Side-chain swaps in a nanobody against a Planctomycetes receiver domain

The site considered here mixes hydrophobic side chains and exposed backbone with charges of both signs, so a binder must cover nonpolar surface while finding partners for the polar groups it buries. The target is the response regulator receiver domain protein from Planctomycetes bacterium Pan216, and the binder is a nanobody. All structures and effects on binding are computed, and none has been tested by experiment.

Target sequence: MSHWILVVDHQPRSRHLLREELERDFHVVAPESGRAARRLLEDMIFDLAIIDMRLPDVNVPEWLDDIGDHTAFFALADEGELVSASHILLDALHYGAERVFEKNVPAHYILDSVRAYFESDCFADRQACRKVPMRFVQKHAACV

Starting nanobody sequence: EVQLVESGGGLVQAGGSLRLSCVASGITFELYAMAWYRQPPGNERDWVATINDKGSRYADSVKGRFTVSRDNAKNTLYLQMNSLEPEDTATYYCWDLERDIWGQGTLVTVSS

Predicted starting complex, target first:
Amino acid sequence: MSHWILVVDHQPRSRHLLREELERDFHVVAPESGRAARRLLEDMIFDLAIIDMRLPDVNVPEWLDDIGDHTAFFALADEGELVSASHILLDALHYGAERVFEKNVPAHYILDSVRAYFESDCFADRQACRKVPMRFVQKHAACV
Amino acid sequence: EVQLVESGGGLVQAGGSLRLSCVASGITFELYAMAWYRQPPGNERDWVATINDKGSRYADSVKGRFTVSRDNAKNTLYLQMNSLEPEDTATYYCWDLERDIWGQGTLVTVSS
């Protein structure tokens, strides 16, 4: 029960619901802004990030490209005005999301997926590598 | 509105100790997650420690010497710094990382 999860969702209600569901089992950090979330990933190690694909202050596709495979993440999306949630979530899978969800799913579905992820071979493989914060990886492979 | 004010900085000799405080005002709910950062002269801002309701984590450079704590009844975050070294010289900032609000900073100078 020592896993640290970053939750990045600018909308307060969904952010608080997800935080409350997850924090019973996990250490949760849930910044209100994408800018704060980027700084946290630069400076700290998280076992998983849960990232809303639409943030008002960060170009999320560009940020996910910077993250690469450094930090495992799940993606969340709502229907957009010009782009459906399905299209947005397919893009997130292209950027390497481990799981994707529409934001209207109940928070316990996401919790169950987080639990399953932490029991998965994929997570075990990531734990076999020594991790450092992103700020120290710029000239090296994401896994050190 | 939420404001953070750090205090407790000053001049201290190497090997000494110092306790920084960060008082939050304007918060109607308890603090969630808070952090200490420091900016050495002429350098980038460095993460020092993070605390939330479940625990704390520290940068490797301060583990065993620094302790973050908080008093939610007083809306105050603390950083106890022991065994100070000249390399700890920096302006120390508290950060409400969930609201993305910074304090003004307090200067710590550690002399040889």
């Amino acid at each position: 029960m020592s896993h640290w999860i970053l939750v990045v969702d600018h909308q307060p209600r969904s952010r608080h619901l997800l935080r409350e569901e997850l924090e019973r089992d996990f250490h949760v950090v849930a910044p209100e802004s994408g800018r704060a979330a980027r700084r946290l990933l630069e400076d700290m190690i998280f076992d998983l990030a849960i990232i809303d694909m639409r943030l008002p202050d960060v170009n999320v596709p560009e940020w996910l490209d910077d993250i690469g495979d450094h930090t495992a993440f799940f993606a969340l999306a709502d229907e957009g005005e010009l782009v459906s949630a399905s299209h947005i979530l397919l893009d997130a899978l292209h950027y390497g999301a481990e799981r994707v969800f529409e934001k209207n799913v109940p928070a316990h579905y996401i919790l169950d997926s987080v639990r399953a992820y932490f029991e998965s071979d994929c997570f075990a493989d990531r734990q076999a590598c020594r991790k450092v914060p992103m700020r120290f990886v710029q000239k090296h492979a994401a896994c050190v | 509105e939420v404001q953070l004010v750090e205090s407790g900085g000053g001049l201290v000799q190497a090997g000494g100790s110092l306790r920084l405080s960060c008082v939050a005002s304007g918060i109607t709910f308890e603090l969630y997650a808070m952090a200490w950062y420091r900016q050495p002269p002429g350098n980038e801002r460095d993460w020092v420690a993070t605390i939330n309701d479940k625990g704390s984590r520290y940068a490797d450079s301060v583990k065993g010497r620094f302790t973050v704590s908080r008093d939610n009844a007083k809306n105050t975050l603390y950083l106890q710094m022991n065994s100070l070294e000249p390399e700890d010289t920096a302006t120390y900032y508290c950060w409400d990382l969930e609201r993305d609000i910074w304090g003004q900073g307090t200067l710590v100078t550690v002399s040889s």

Residues are numbered sequentially along each chain, without an antibody numbering scheme. Each mutant is made from the best design so far and compared with it.

The first mutant is D53R in CDR2, where the aspartate has no stable contact with the target. Predicted binding is improved, and the swap is carried forward. R53 forms salt bridges with target E20 and E23, although it also approaches the like charge of target R19, and framework Y37 and W47 lose some packing. Pairing with the glutamates probably outweighs these costs.

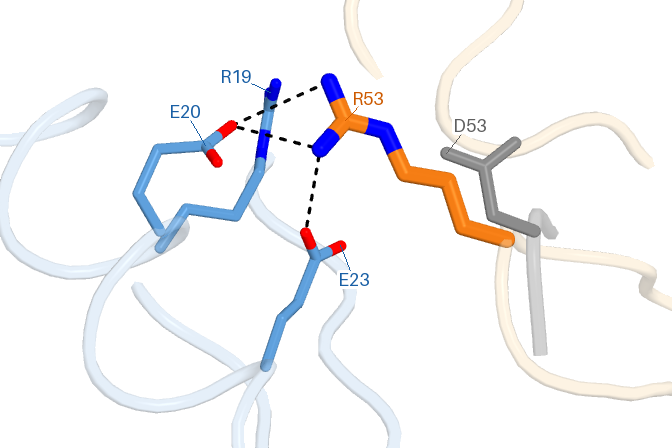
D53R beside target R19, E20 and E23, with the old side chain gray, the new one orange and target residues blue. Here and below, any dashes link polar atoms that lie close in one sampled model; the text counts only contacts that most of the models share.

K54R/R99Y alters CDR2 and CDR3 together. K54 lies against target E23 and H27 and hydrogen bonds to the E23 backbone, while R99 only grazes target E32. The mutant scores far below the best design so far. It cannot be placed reliably on the target, and neither swap can be singled out as the cause.

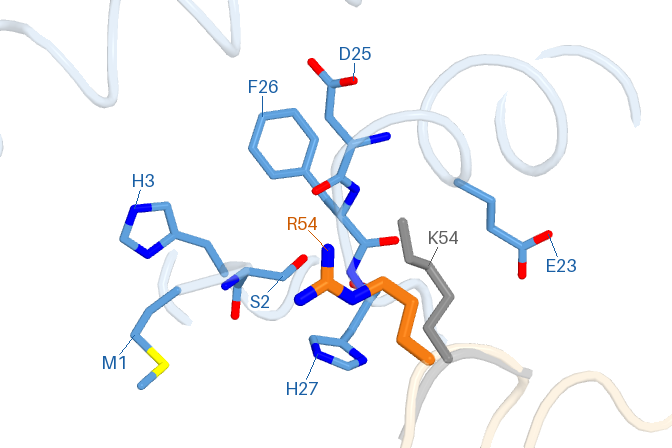
K54R, overlaid on the earlier design's pose, near target E23, F26 and H27.

In CDR3, L97F replaces a leucine that rests on target V29 and L40. Predicted affinity decreases sharply. The model finds no dependable binding position, so new contacts cannot be assigned. The rigid ring may be too large for the space over this hydrophobic patch.

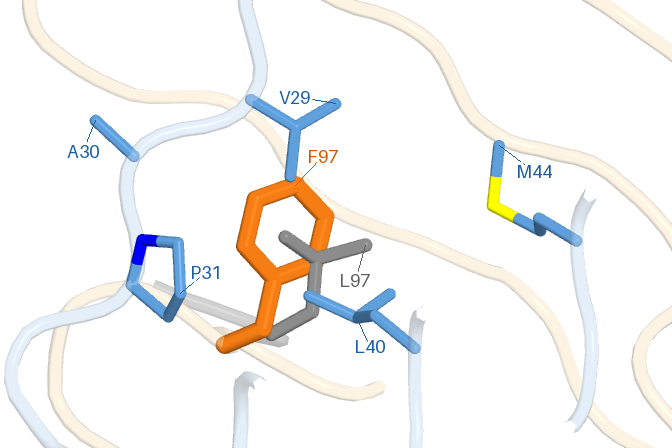
L97F with target V29, P31, L40 and M44.

K54T shortens the lysine that contacts target E23 and H27. This mutant is predicted to bind much more tightly and becomes the best design so far. T54 sits against H27 and hydrogen bonds to it through both backbone and side chain. A short polar residue probably lets CDR2 settle against this target strand, without the cost of ordering a long, flexible lysine.

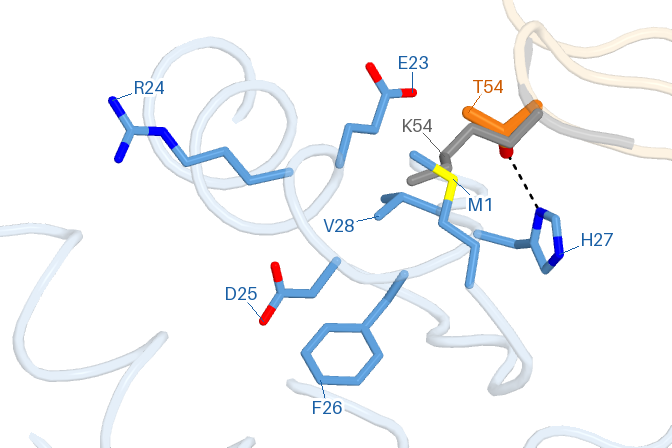
K54T with target E23, F26, H27 and V28.

Y32H changes a CDR1 tyrosine that leans on target R19. Predicted binding is essentially unchanged, and the tyrosine stays. H32 makes no lasting contact with the target, which suggests that the original packing contributes little.

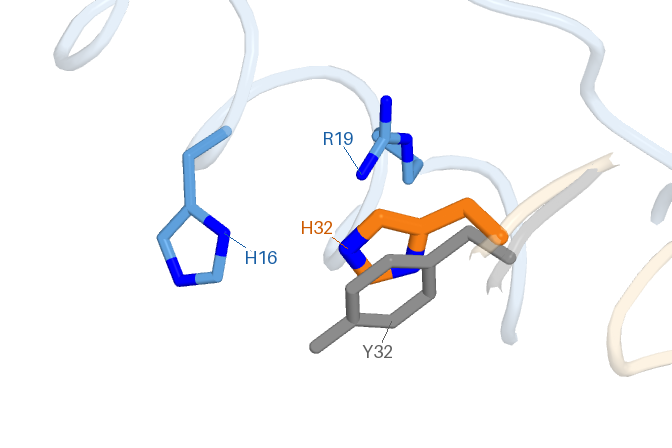
Y32H near target H16 and R19.

E98D shortens a well-connected CDR3 residue. The glutamate forms a salt bridge with target R19, lies against A30 and P31, hydrogen bonds to the A30 backbone and pairs its own backbone with that of E32. The mutant scores about level with the best design so far and is not kept. D98 retains the salt bridge and backbone pairing but gives up the A30 and P31 contacts, which therefore appear dispensable.

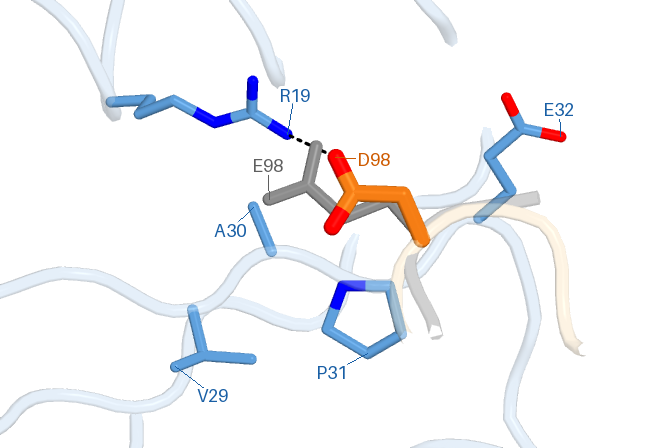
E98D with target R19, A30, P31 and E32.

E98Y puts an aromatic ring in place of the same glutamate, the partner of target R19 and the A30 to E32 loop. Predicted binding is greatly reduced, and no convincing complex emerges. Given the aspartate result, the likely cause is loss of the negative charge, crowding by the ring, or both.

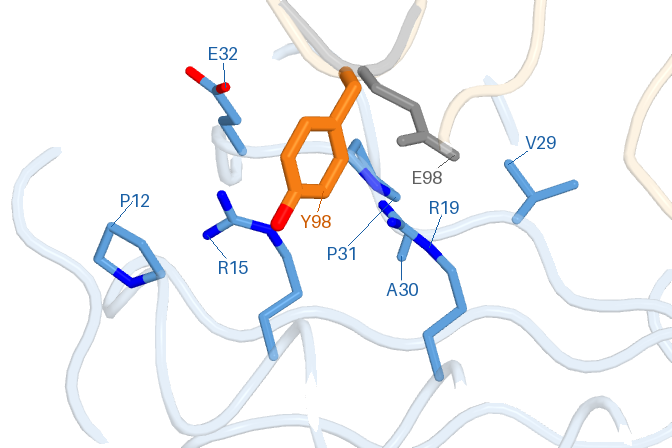
E98Y, overlaid on the earlier design's pose, near target R19, A30, P31 and E32.

L97M/R99L exchanges the leucine on target V29 and L40 and the arginine that brushes target E32. The mutant is predicted to bind far more weakly, and its placement is uncertain. Methionine may fit the patch poorly, or leucine may be unsuitable beside an acidic residue, but the pair does not separate these possibilities.

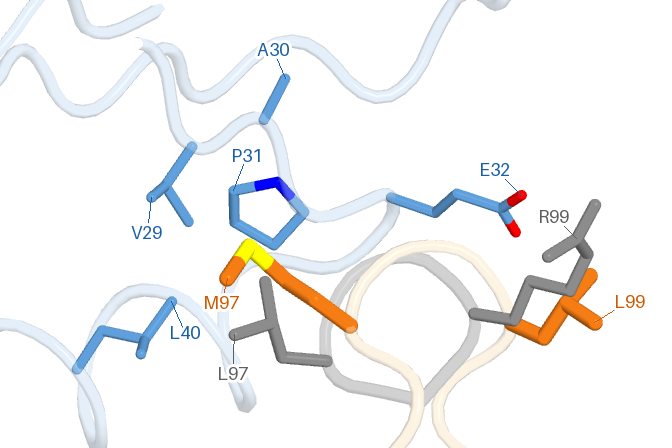
L97M/R99L, overlaid on the earlier design's pose, with target V29, E32 and L40.

W95D/L97A removes much of the hydrophobic bulk of CDR3, where W95 covers target A36, R39 and L40, and L97 covers V29 and L40. Predicted affinity stays about the same, and the pair is not adopted. D95 forms a salt bridge with target R39, which also gains hydrogen bonds from the A97 backbone and binder Y37. Binder A33 meets target V29, while binder D100 loses its salt bridge to target R35. The new polar contacts plausibly offset the lost packing.

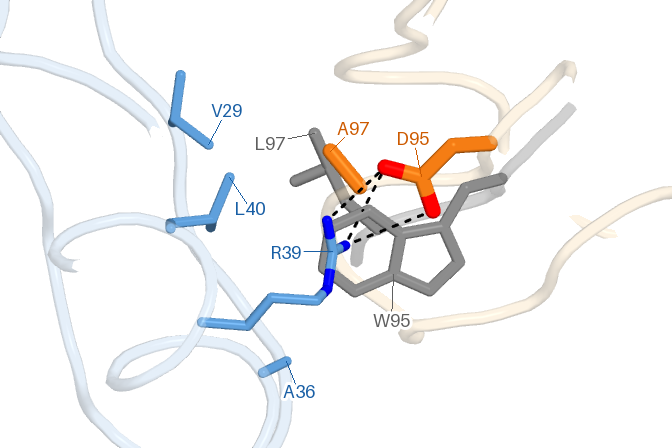
W95D/L97A with target V29, A36, R39 and L40.

N52A/R57K changes two CDR2 residues that touch target W4. N52 also hydrogen bonds to the backbone of target V28, and R57 to that of I45. The mutant scores above the best design so far, and both swaps are carried forward. Those hydrogen bonds are gone, but A52 and K57 still contact W4, K57 reaches target M44, and binder R53 now rests against target E23. Closer nonpolar contact may explain the gain, although neither swap can be credited alone.

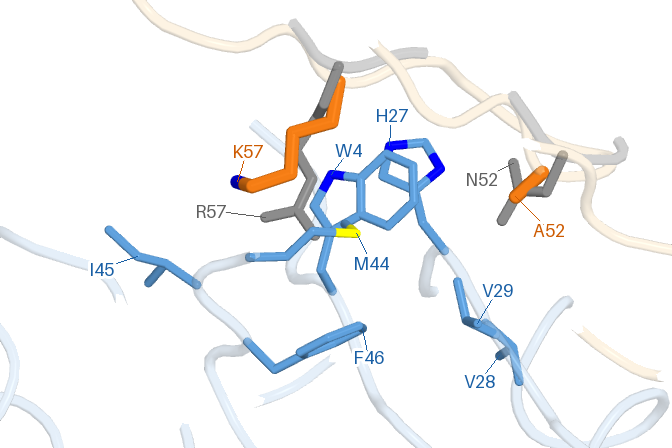
N52A/R57K with target W4, V28, M44 and I45.

L97I moves the branch point of the side chain lying on target V29 and L40. Predicted binding does not appreciably change, so leucine is retained. I97 keeps these contacts and adds target P31. An aliphatic residue of the same size seems to fill the space equally well.

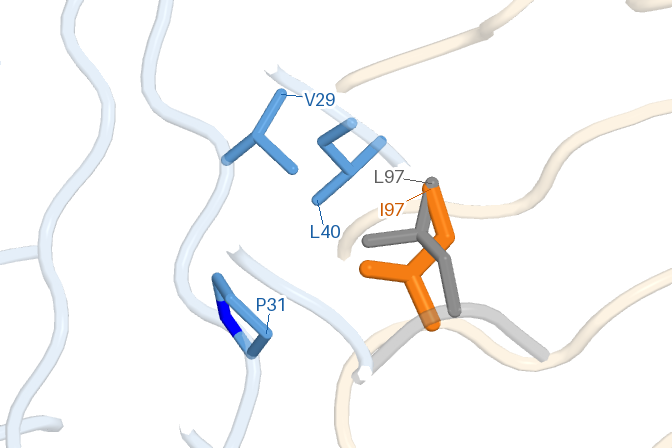
L97I with target V29, P31 and L40.

K57V replaces the lysine lying along target W4 and M44 with a short, uncharged residue. The mutant scores about the same and is set aside. V57 contacts W4 alone, suggesting that neither the positive charge nor the reach to M44 is essential.

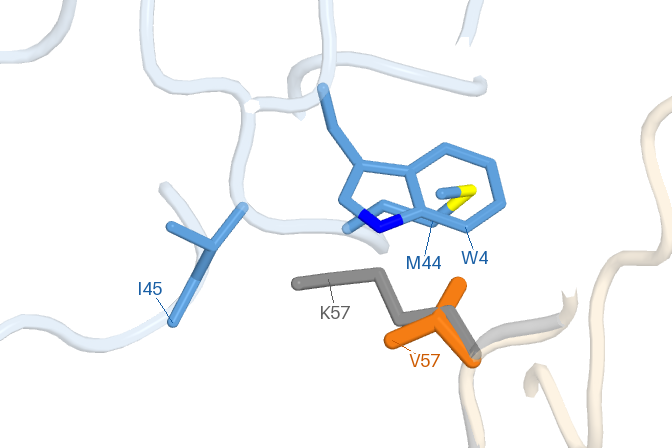
K57V with target W4, M44 and I45.

Y32D introduces an acid where the tyrosine now makes only glancing contact with target R19. Predicted affinity is effectively unchanged, and Y32 remains. D32 lies against R19 and forms a salt bridge with it, while binder R53 comes near the same positive charge. The bridge may add little because R19 already has a partner in binder E98.

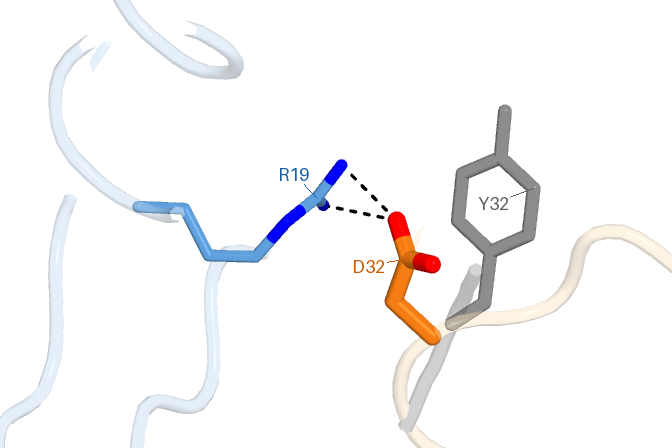
Y32D beside target R19.

R99K keeps the charge of the arginine that skims target E32. Predicted binding is again unchanged, and the swap is not retained. K99 forms a salt bridge with E32, but such a pair, if exposed to water, may barely repay the cost of desolvating its charges.

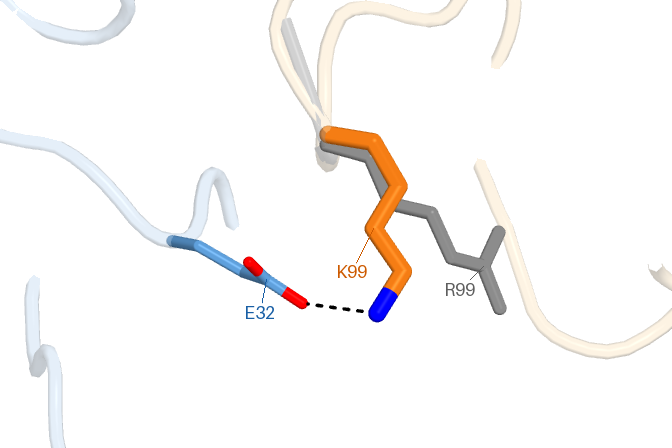
R99K beside target E32.

T54N/L97Q places amides at two contact positions. T54 touches target E23 and hydrogen bonds to H27, and L97 rests on target V29 and L40. Predicted affinity decreases, and the mutant is dropped. N54 keeps the H27 bonds and adds others to the backbone of target E23 and F26, while Q97 still contacts V29 and L40. A polar amide against hydrophobic residues is a plausible liability, but N54 or the renewed approach of binder R53 to target R19 could also contribute.

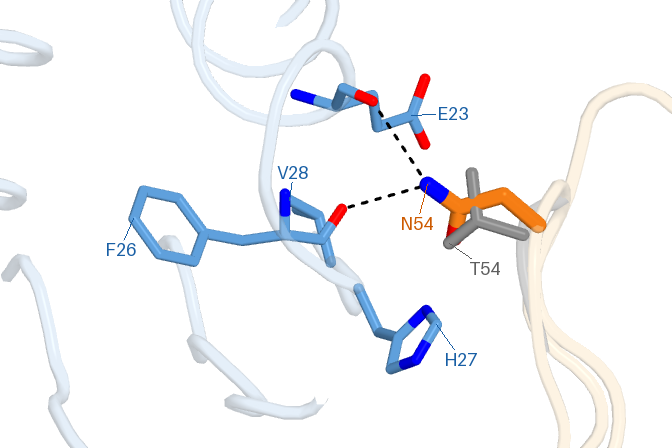
T54N with target E23, F26, H27 and V28.

The best design overall is N52A/D53R/K54T/R57K, with every retained swap in CDR2. It is predicted to bind much more tightly than the starting nanobody, and its interface is modeled with confidence.

Final nanobody sequence: EVQLVESGGGLVQAGGSLRLSCVASGITFELYAMAWYRQPPGNERDWVATIARTGSKYADSVKGRFTVSRDNAKNTLYLQMNSLEPEDTATYYCWDLERDIWGQGTLVTVSS

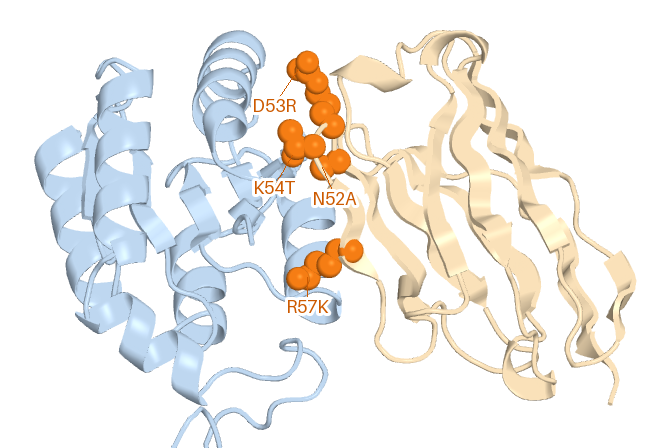
The whole final complex, with the target pale blue, the binder pale orange and side chains that differ from the start as orange spheres.

Against this target, the predictions favor a CDR2 with arginine at 53 to pair with target E23 and a short polar threonine at 54 to hydrogen bond with target H27, the swap with the largest predicted gain. Target W4 is well served by alanine at binder position 52 together with lysine or valine at 57. Framework Y37, W47 and W102, along with T50 in CDR2, cover target R39, D43 and M44, although these binder positions are not varied here.

In CDR3, the models favor leucine or isoleucine at 97 over target V29 and L40, and glutamate or aspartate at 98 facing target R19. W95 covers target A36, R39 and L40, but an aspartate paired with R39 does about as well when accompanied by A97. Position 99 accepts arginine or lysine, and position 32 tolerates tyrosine, histidine or aspartate. The predictions argue most directly against phenylalanine at 97 and tyrosine at 98. K54R/R99Y, L97M/R99L and T54N/L97Q are also disfavored, though only as pairs. An added salt bridge or hydrogen bond does not by itself ensure tighter predicted binding.